Substitutions in a minibinder against a Desulfitobacteriaceae bacteriocin

A loop phenylalanine, surrounded by binder side chains, is the most distinctive residue of this site on a bacteriocin from Desulfitobacteriaceae. The rest of the site lies largely on strands that mix aromatic and charged residues.

Target sequence, possibly one domain of the protein: MKIRVSKKKTALLTLAMCSLLAFPAASYAETILVHASKSGAGYFISNWMEYKQASYSGSTEKLEYGFNTFLIHEDIAYAYSDGSRHAAKIVNGSGEHYGPWKWANEWSDLEVRHSGNTVNYYSVDWY

Starting design, a helical minibinder of 71 residues: RVFEAYNAHLETKVALAEGLGPDGIRAFRRFRARSRELRHAYYDGISDEEFDRRFLRLLREMEEALERAAQ

A model of the two together, with the target as the first chain:
């Protein structure tokens, strides 16, 4: 990867409000800490990684997300929080996928076989 | 556009690594892991210049490992 991921290319922080609106169906009271999405077949052709940061209840939530073509095509989400328990989550064409639960100051890593033309990437918490 | 040209170049290296068998796969996995560490350091505040220097070093090391795997 020669393409640099710049902190200055931060995606818009509007997703905090959208995340609050977009998670009505969780039977276990899942909380979205940060969310990103890509829609369109063109996003799932070659390798890329993007980065998003948000604040939630005083904690900094970091999400690195992307697409891998090495060996198999994968959707990627890496989730970090400096103040909360969290896990990475991906919703792709084959459903919901979760990374390992982590305490604050650790990365939760999730890589799953790609499916579909819309992928949603999250860092989540459960109480 | 610049990222698109770079991505096409990267895809060439992916295909090469896959075709070289275990040594090529190992070389590219090492590059991915070190690239991730570098990206996370960049999010945490290293300069653009330091990122560029370290990334070019990672690319050179990966290319050299692929050349060795091809021999």
């Amino acid at each position: 990867m020669k393409i640099r991921v710049s902190k200055k290319k931060t995606a818009l922080l509007t997703l905090a409000m959208c995340s609050l609106l977009a998670f009505p169906a969780a039977s276990y009271a899942e909380t979205i800490l940060v969310h990103a999405s890509k829609s369109g077949a063109g996003y799932f052709i070659s390798n890329w990684m993007e980065y998003k940061q948000a604040s939630y209840s005083g904690s900094t939530e970091k999400l690195e997300y992307g697409f891998n073509t090495f060996l198999i095509h994968e959707d990627i989400a890496y989730a970090y929080s400096d103040g909360s328990r969290h896990a990475a989550k991906i919703v792709n064409g084959s459903g919901e996928h979760y990374g390992p639960w982590k305490w604050a100051n650790e990365w939760s890593d999730l890589e799953v076989r790609h499916s579909g033309n819309t992928v949603n990437y999250y860092s989540v918490d459960w109480y | 556009r610049v990222f698109e040209a770079y991505n096409a170049h990267l895809e060439t290296k992916v295909a090469l690594a896959e075709g070289l068998g275990p040594d090529g796969i190992r070389a590219f996995r090492r590059f991915r892991a070190r690239s991730r560490e570098l990206r996370h350091a960049y999010y945490d505040g290293i300069s653009d210049e330091e990122f560029d220097r370290r990334f070019l070093r990672l690319l050179r090391e990966m290319e050299e490992a692929l050349e060795r795997a091809a021999q």

All structures and binding outcomes here are computational estimates, and none has been measured.

At the start, binder helices 2 and 3 gather around that phenylalanine, target F70, and helix 3 continues across the strands toward target Y51, K62 and E64. Each step makes one or more substitutions in the best binder so far, called the reference, and is judged against it.

Step 1. Q: What do V14Q, Y43E and D44L do together? A: They are predicted to be strongly deleterious, leaving no reliable binding geometry. In the reference, V14 touches target F70, Y43 rests on target Y51 and hydrogen-bonds to target E64, and D44 forms a salt bridge with target K62. Placing an acid near E64 and removing the partner of K62 could both hurt, but their effects cannot be separated.

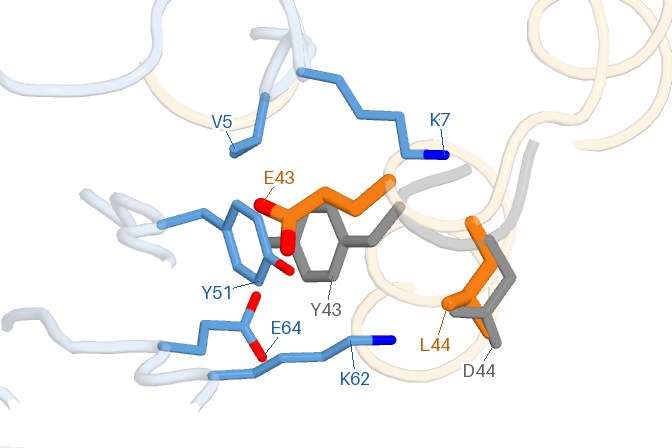
Y43E and D44L are overlaid on the reference pose near target Y51, K62 and E64, with old side chains gray, new ones orange and target residues blue. Throughout, dashed lines are the polar contacts of just the one model drawn; the text counts only contacts that most of the models share.

Step 2. Q: How does N7L fare? A: The calculation strongly disfavors it. Binder N7, in helix 1, only grazes target N47, and the leucine variant cannot be placed with confidence. So slight a contact does not explain the loss.

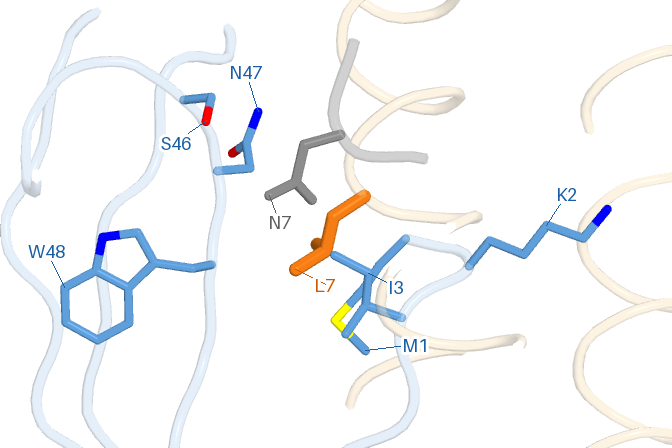
N7L is overlaid on the reference pose near target S46, N47 and W48.

Step 3. Q: What about Y6D, next door in helix 1? A: It is predicted to be highly deleterious. Binder Y6 makes only marginal contact with target K2, and the variant has no dependable pose. Aspartate is a poor helix former, which may matter, but the contacts offer no explanation.

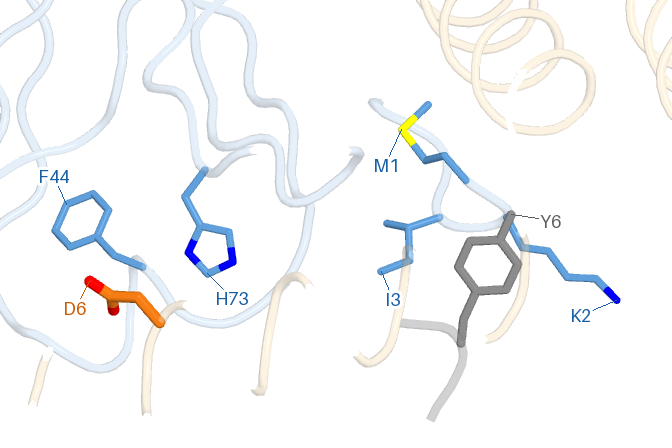
Y6D is superimposed on the reference pose beside target M1, K2 and I3.

Step 4. Q: What follows from Y6F, L10P and Y42A? A: The set is heavily disfavored by the calculation, and its placement is uncertain. Binder L10 lies against target N47 in the reference, and binder Y42 against target V5 and S6. Proline may disrupt helix 2 and alanine offers less packing surface, though neither is tested alone.

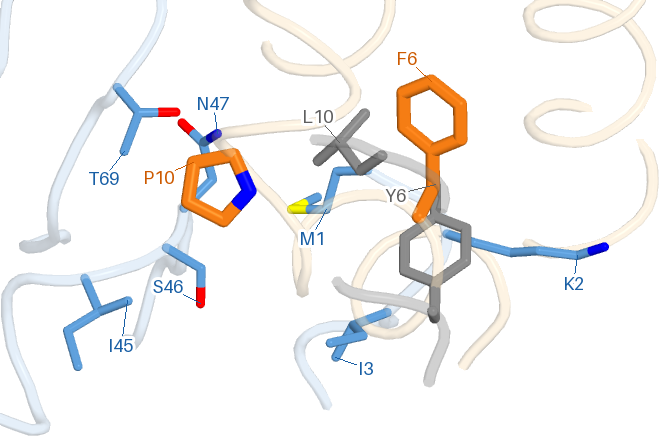
Y6F and L10P are overlaid on the reference pose near target K2, S46 and N47.

Step 5. Q: How do E11N, R29Y and Y43K compare with the reference? A: They are predicted to be strongly deleterious, with no trustworthy pose. Binder E11 hydrogen-bonds to target N47 and T69, while binder R29 and Y43 lean on target F70 and Y51, respectively. Separate patches change at once, so the cause is unresolved.

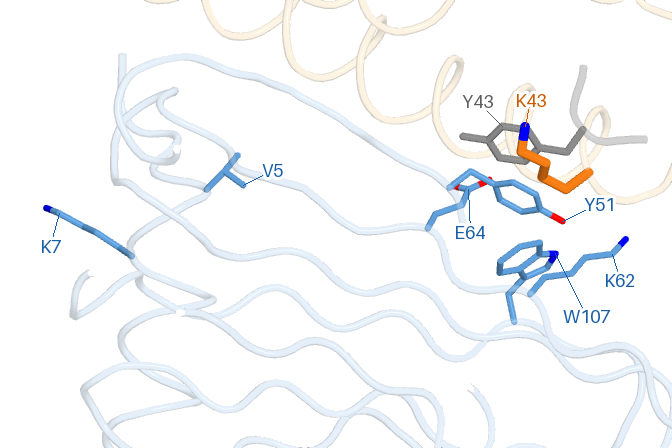
Y43K is shown with target Y51, K62, E64 and W107.

Step 6. Q: What is the effect of R1G, E11D and Y28 in place of F28 (F28Y)? A: The calculation favors the combination, which becomes the reference. The shorter D11 keeps the hydrogen bonds to the side chain and backbone of target N47, and bonds to target S46 instead of T69. Binder Y28 stays on target F70, and position 1 has no steady contact either way. The pose shifts: binder F3 gains target M49 and Y51, binder Y6 reaches M49, and binder R32 leaves F70. A shorter acid may let helix 1 settle onto the strands, but no single substitution can be credited.

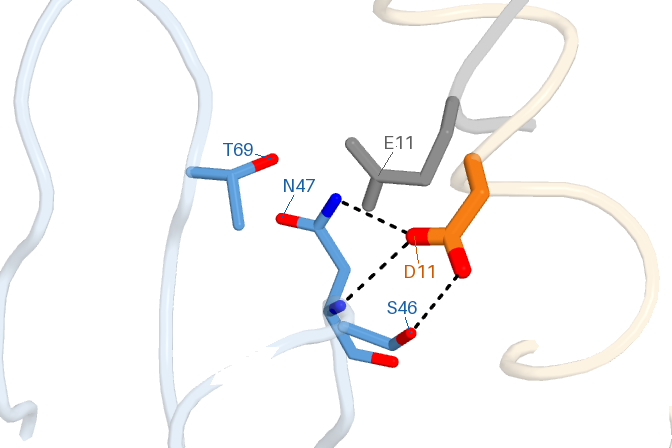
E11D is shown with target S46, N47 and T69.

Step 7. Q: What does Y43I do on its own? A: It is predicted to be beneficial and is carried forward. The tyrosine in helix 3 contacts target Y51 and hydrogen-bonds to target E64. Isoleucine gives up that bond but nestles against target Y51, K62 and W107, and its backbone hydrogen-bonds to K62. Binder F3 also gains contact with E64, and binder H40 with target Y78. A compact hydrophobic group seems to fit better among the rings and the lysine's carbon chain.

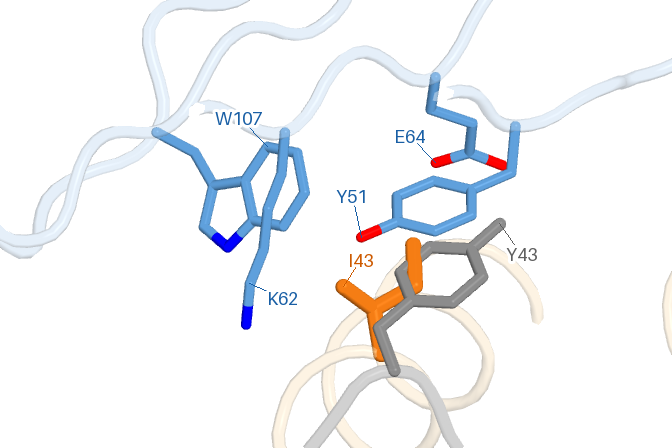
Y43I appears among target Y51, K62, E64 and W107.

Step 8. Q: How do N7R, E18Q and I43G fare? A: They are strongly disfavored by the calculation. Binder N7 by now touches target W48 and hydrogen-bonds to the backbone of target M49; arginine contacts target N47 and W48 but loses the bond. Binder Q18 preserves the glutamate's contacts with target F70 and L71. Binder G43 retains only the backbone bond to target K62, and binder F3 loses target E50, Y51 and E64. Poorer packing on the strands is a likely cause, despite a new hydrogen bond from binder H40 to target D109.

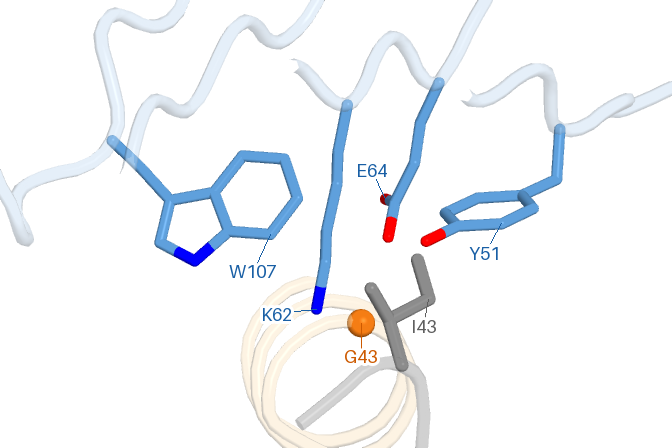
I43G is shown with target Y51, K62, E64 and W107.

Step 9. Q: What happens with F3Y, H9N and L56S? A: The trio is predicted to be strongly beneficial and becomes the reference. Binder Y3 keeps the ring's packing against target M49, E50, Y51 and E64, and adds a hydrogen bond to E64. Positions 9 and 56 have no steady target contact before or after. A hydroxyl meeting a carboxylate is the visible explanation, although the other substitutions may contribute through the binder's own structure.

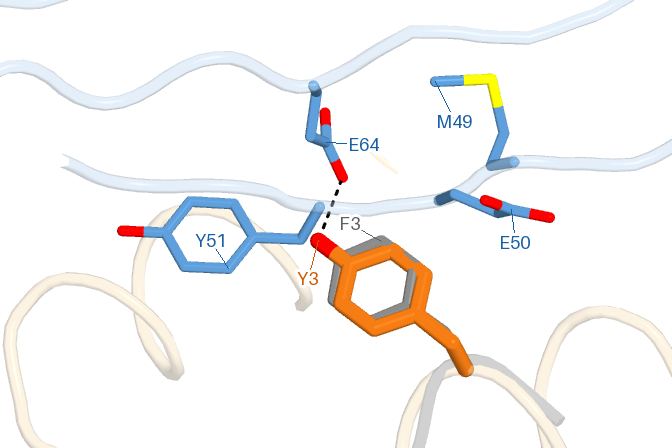
F3Y is shown against target M49, E50, Y51 and E64.

Step 10. Q: What do D11L, V14I and R32V produce? A: The calculation disfavors them sharply and yields no reliable complex. In the reference, V14 touches target F70 and R32 touches target N68. Leucine cannot reproduce the hydrogen bonds from binder D11 to target S46 and N47, a plausible cost that this step does not isolate.

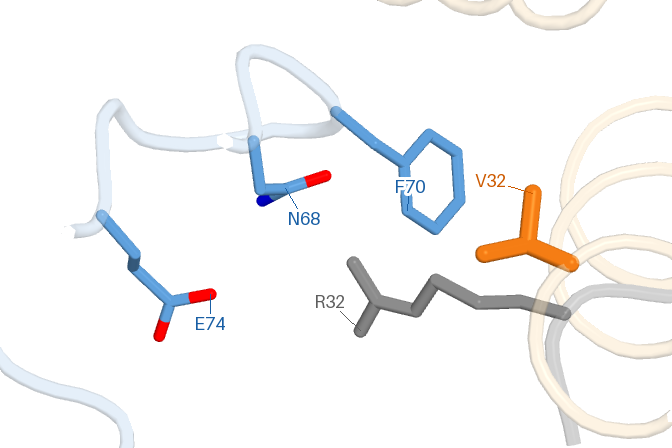
R32V is overlaid on the reference pose near target N68, F70 and E74.

Step 11. Q: How does R29L compare? A: It is predicted to be highly deleterious. Binder R29, in helix 3, lies against target F70, whereas the leucine variant has no dependable placement. Leucine ordinarily suits an aromatic neighbor, so this contact does not account for the result.

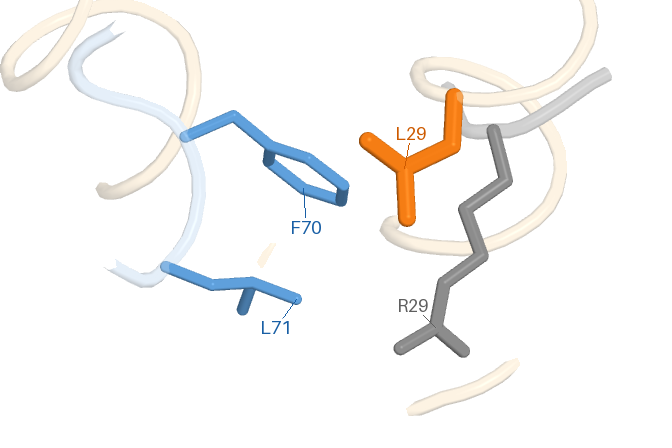
R29L is superimposed on the reference pose beside target F70 and L71.

Step 12. Q: What is the result of Y3N, L10F and R39L? A: The calculation strongly disfavors this variant and leaves its pose unresolved. It removes the binder ring that covers target M49 and Y51, enlarges the residue against target N47, and eliminates the salt bridge from binder R39 to target E64. Depriving E64 of its usual partners may be part of the cost.

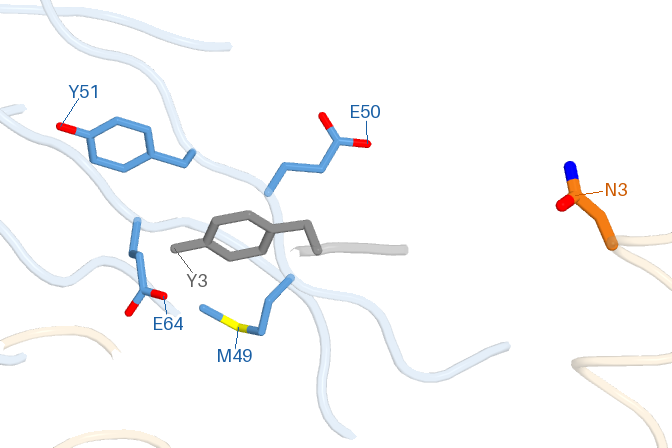
Y3N is overlaid on the reference pose near target M49, E50, Y51 and E64.

Step 13. Q: What do the aromatic exchanges Y6F, Y28F and H40Y do? A: Together they are predicted to be strongly deleterious, and no convincing pose emerges. Binder Y6 and Y28 rest on target M49 and F70, respectively, while binder H40 hydrogen-bonds to target E64 and touches target Y78 and W107. Earlier references carry F28, so suspicion falls more on crowding at position 40 or the lost hydroxyl at position 6.

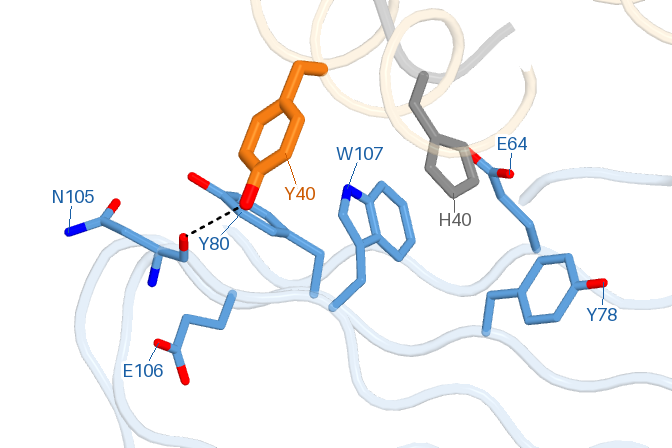
H40Y is shown with target E64, Y78, Y80 and W107.

Step 14. Q: How does R29I fare? A: It is predicted to be neutral, and the reference keeps R29. Isoleucine contacts target F70 as arginine does, suggesting that the positive charge is dispensable. Hydrophobicity alone cannot be the rule, given step 11, and the contacts leave the difference between leucine and isoleucine unexplained.

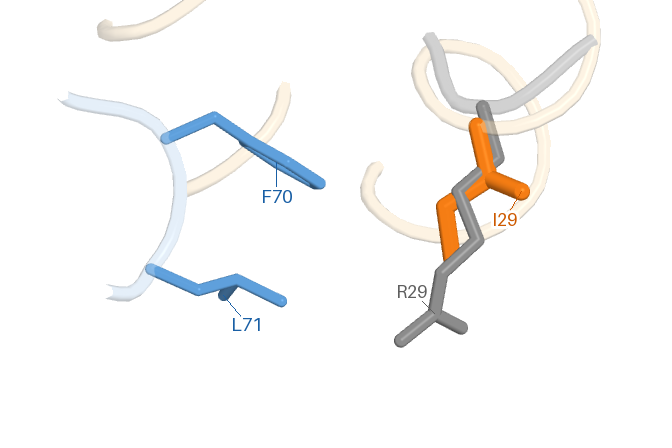
R29I appears beside target F70 and L71.

Step 15. Q: What follows from N7R, D11G and I43G? A: They are heavily disfavored by the calculation, with no reliable geometry. In the reference, N7 bonds to the target's M49 backbone, D11 bonds to target S46 and N47, and I43 sits against target Y51, K62, E64 and W107. Glycines supply no side-chain contacts and may also loosen the helices.

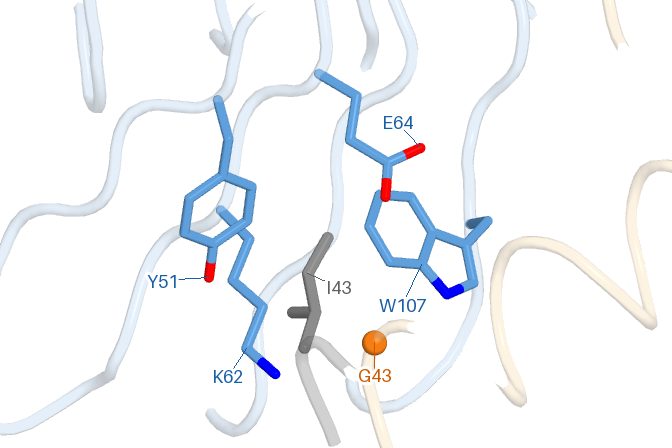
I43G appears among target Y51, K62, E64 and W107.

Step 16. Q: What does V14S do alone? A: It is predicted to be deleterious. The serine, in helix 2, still touches target F70 and adds a hydrogen bond to target N47, while binder E18 gains packing with target L71. These additions apparently fail to repay the loss of valine's larger nonpolar surface against the ring.

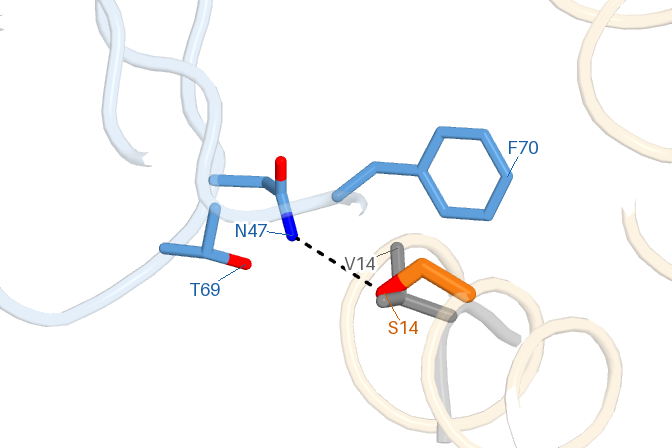
V14S is shown with target N47, T69 and F70.

Step 17. Q: How do Y3E, D11N and E18V compare? A: The calculation disfavors them strongly and cannot place the binder with confidence. Y3E puts an acid where a ring meets target E64, D11N removes the charge facing target S46 and N47, and E18V removes the group that bonds to the backbone of target L71. Any of these could contribute.

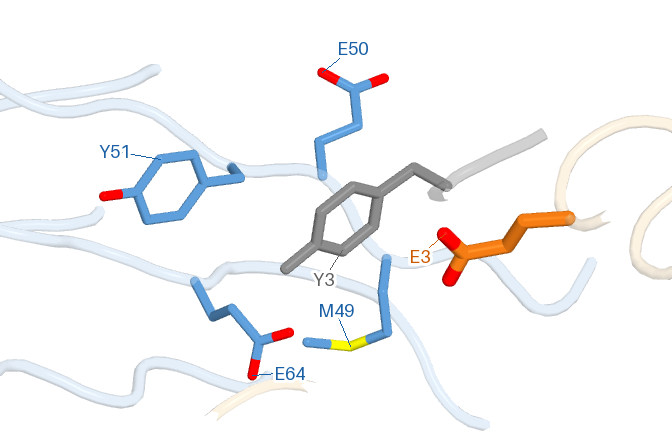
Y3E is overlaid on the reference pose near target M49, E50, Y51 and E64.

Step 18. Q: What is the effect of I43E? A: It is predicted to be strongly deleterious, leaving no dependable pose. Binder I43 fits against target Y51, K62, E64 and W107. A carboxylate there would probably be partly shielded from water and repelled by E64, costs that the nearby lysine seems unable to offset.

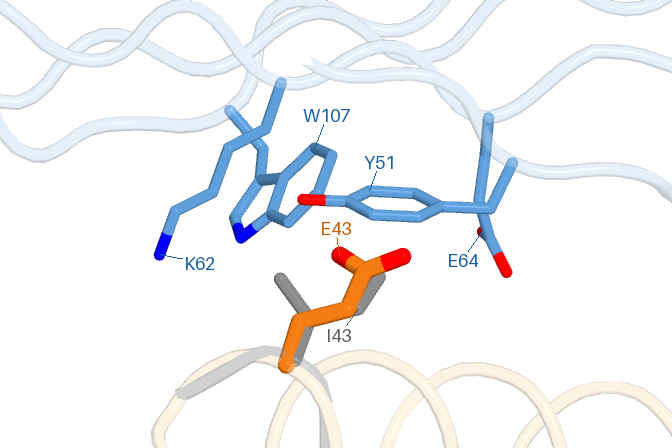
I43E is superimposed on the reference pose among target Y51, K62, E64 and W107.

The best design overall is the reference from step 9, carrying R1G, F3Y, H9N, E11D, F28Y, Y43I and L56S. The calculation strongly favors it over the start and models its interface with confidence.

Final sequence: GVYEAYNANLDTKVALAEGLGPDGIRAYRRFRARSRELRHAYIDGISDEEFDRRFSRLLREMEEALERAAQ

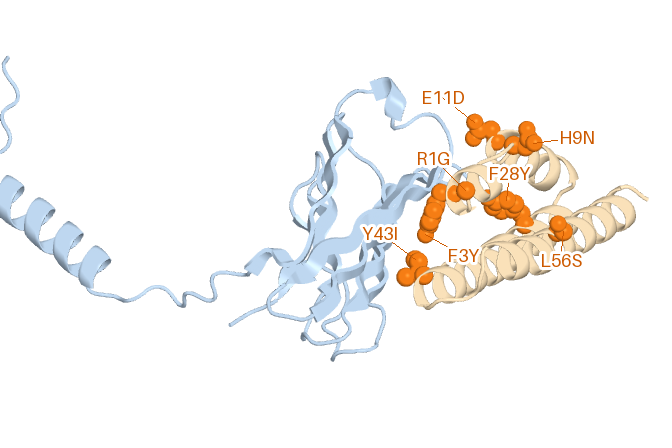
The whole final complex is shown with the target pale blue, the binder pale orange and the side chains that differ from the start as orange spheres.

On the target's strands, the predictions favor nonpolar packing with polar partners for target E64. The clearest evidence is at binder position 43, where isoleucine is preferred to tyrosine and greatly preferred to glutamate. Tyrosine at binder position 3 supplies both a ring and a hydrogen bond, although its benefit is seen only in combination. Binder R39 and H40 also engage E64, binder Y6 and N7 meet target M49, and binder R36 and D44 form salt bridges with target D109 and K62, respectively. The separate worth of these contacts is untested in the final pose.

At the loops, the favored design offers a short acid, D11, to target S46 and N47, again with support only from combined substitutions. It surrounds target F70 with binder V14, E18, I25, Y28 and R29. Valine is preferred to serine at position 14, and position 29 accepts arginine or isoleucine.

The predictions argue against glutamate at binder position 43, serine at 14 and leucine at 29, and, in the starting design, aspartate at 6 and leucine at 7. With less certainty about the cause, they also disfavor combinations that remove the ring at 3, the acid at 11 or the side chain at 43.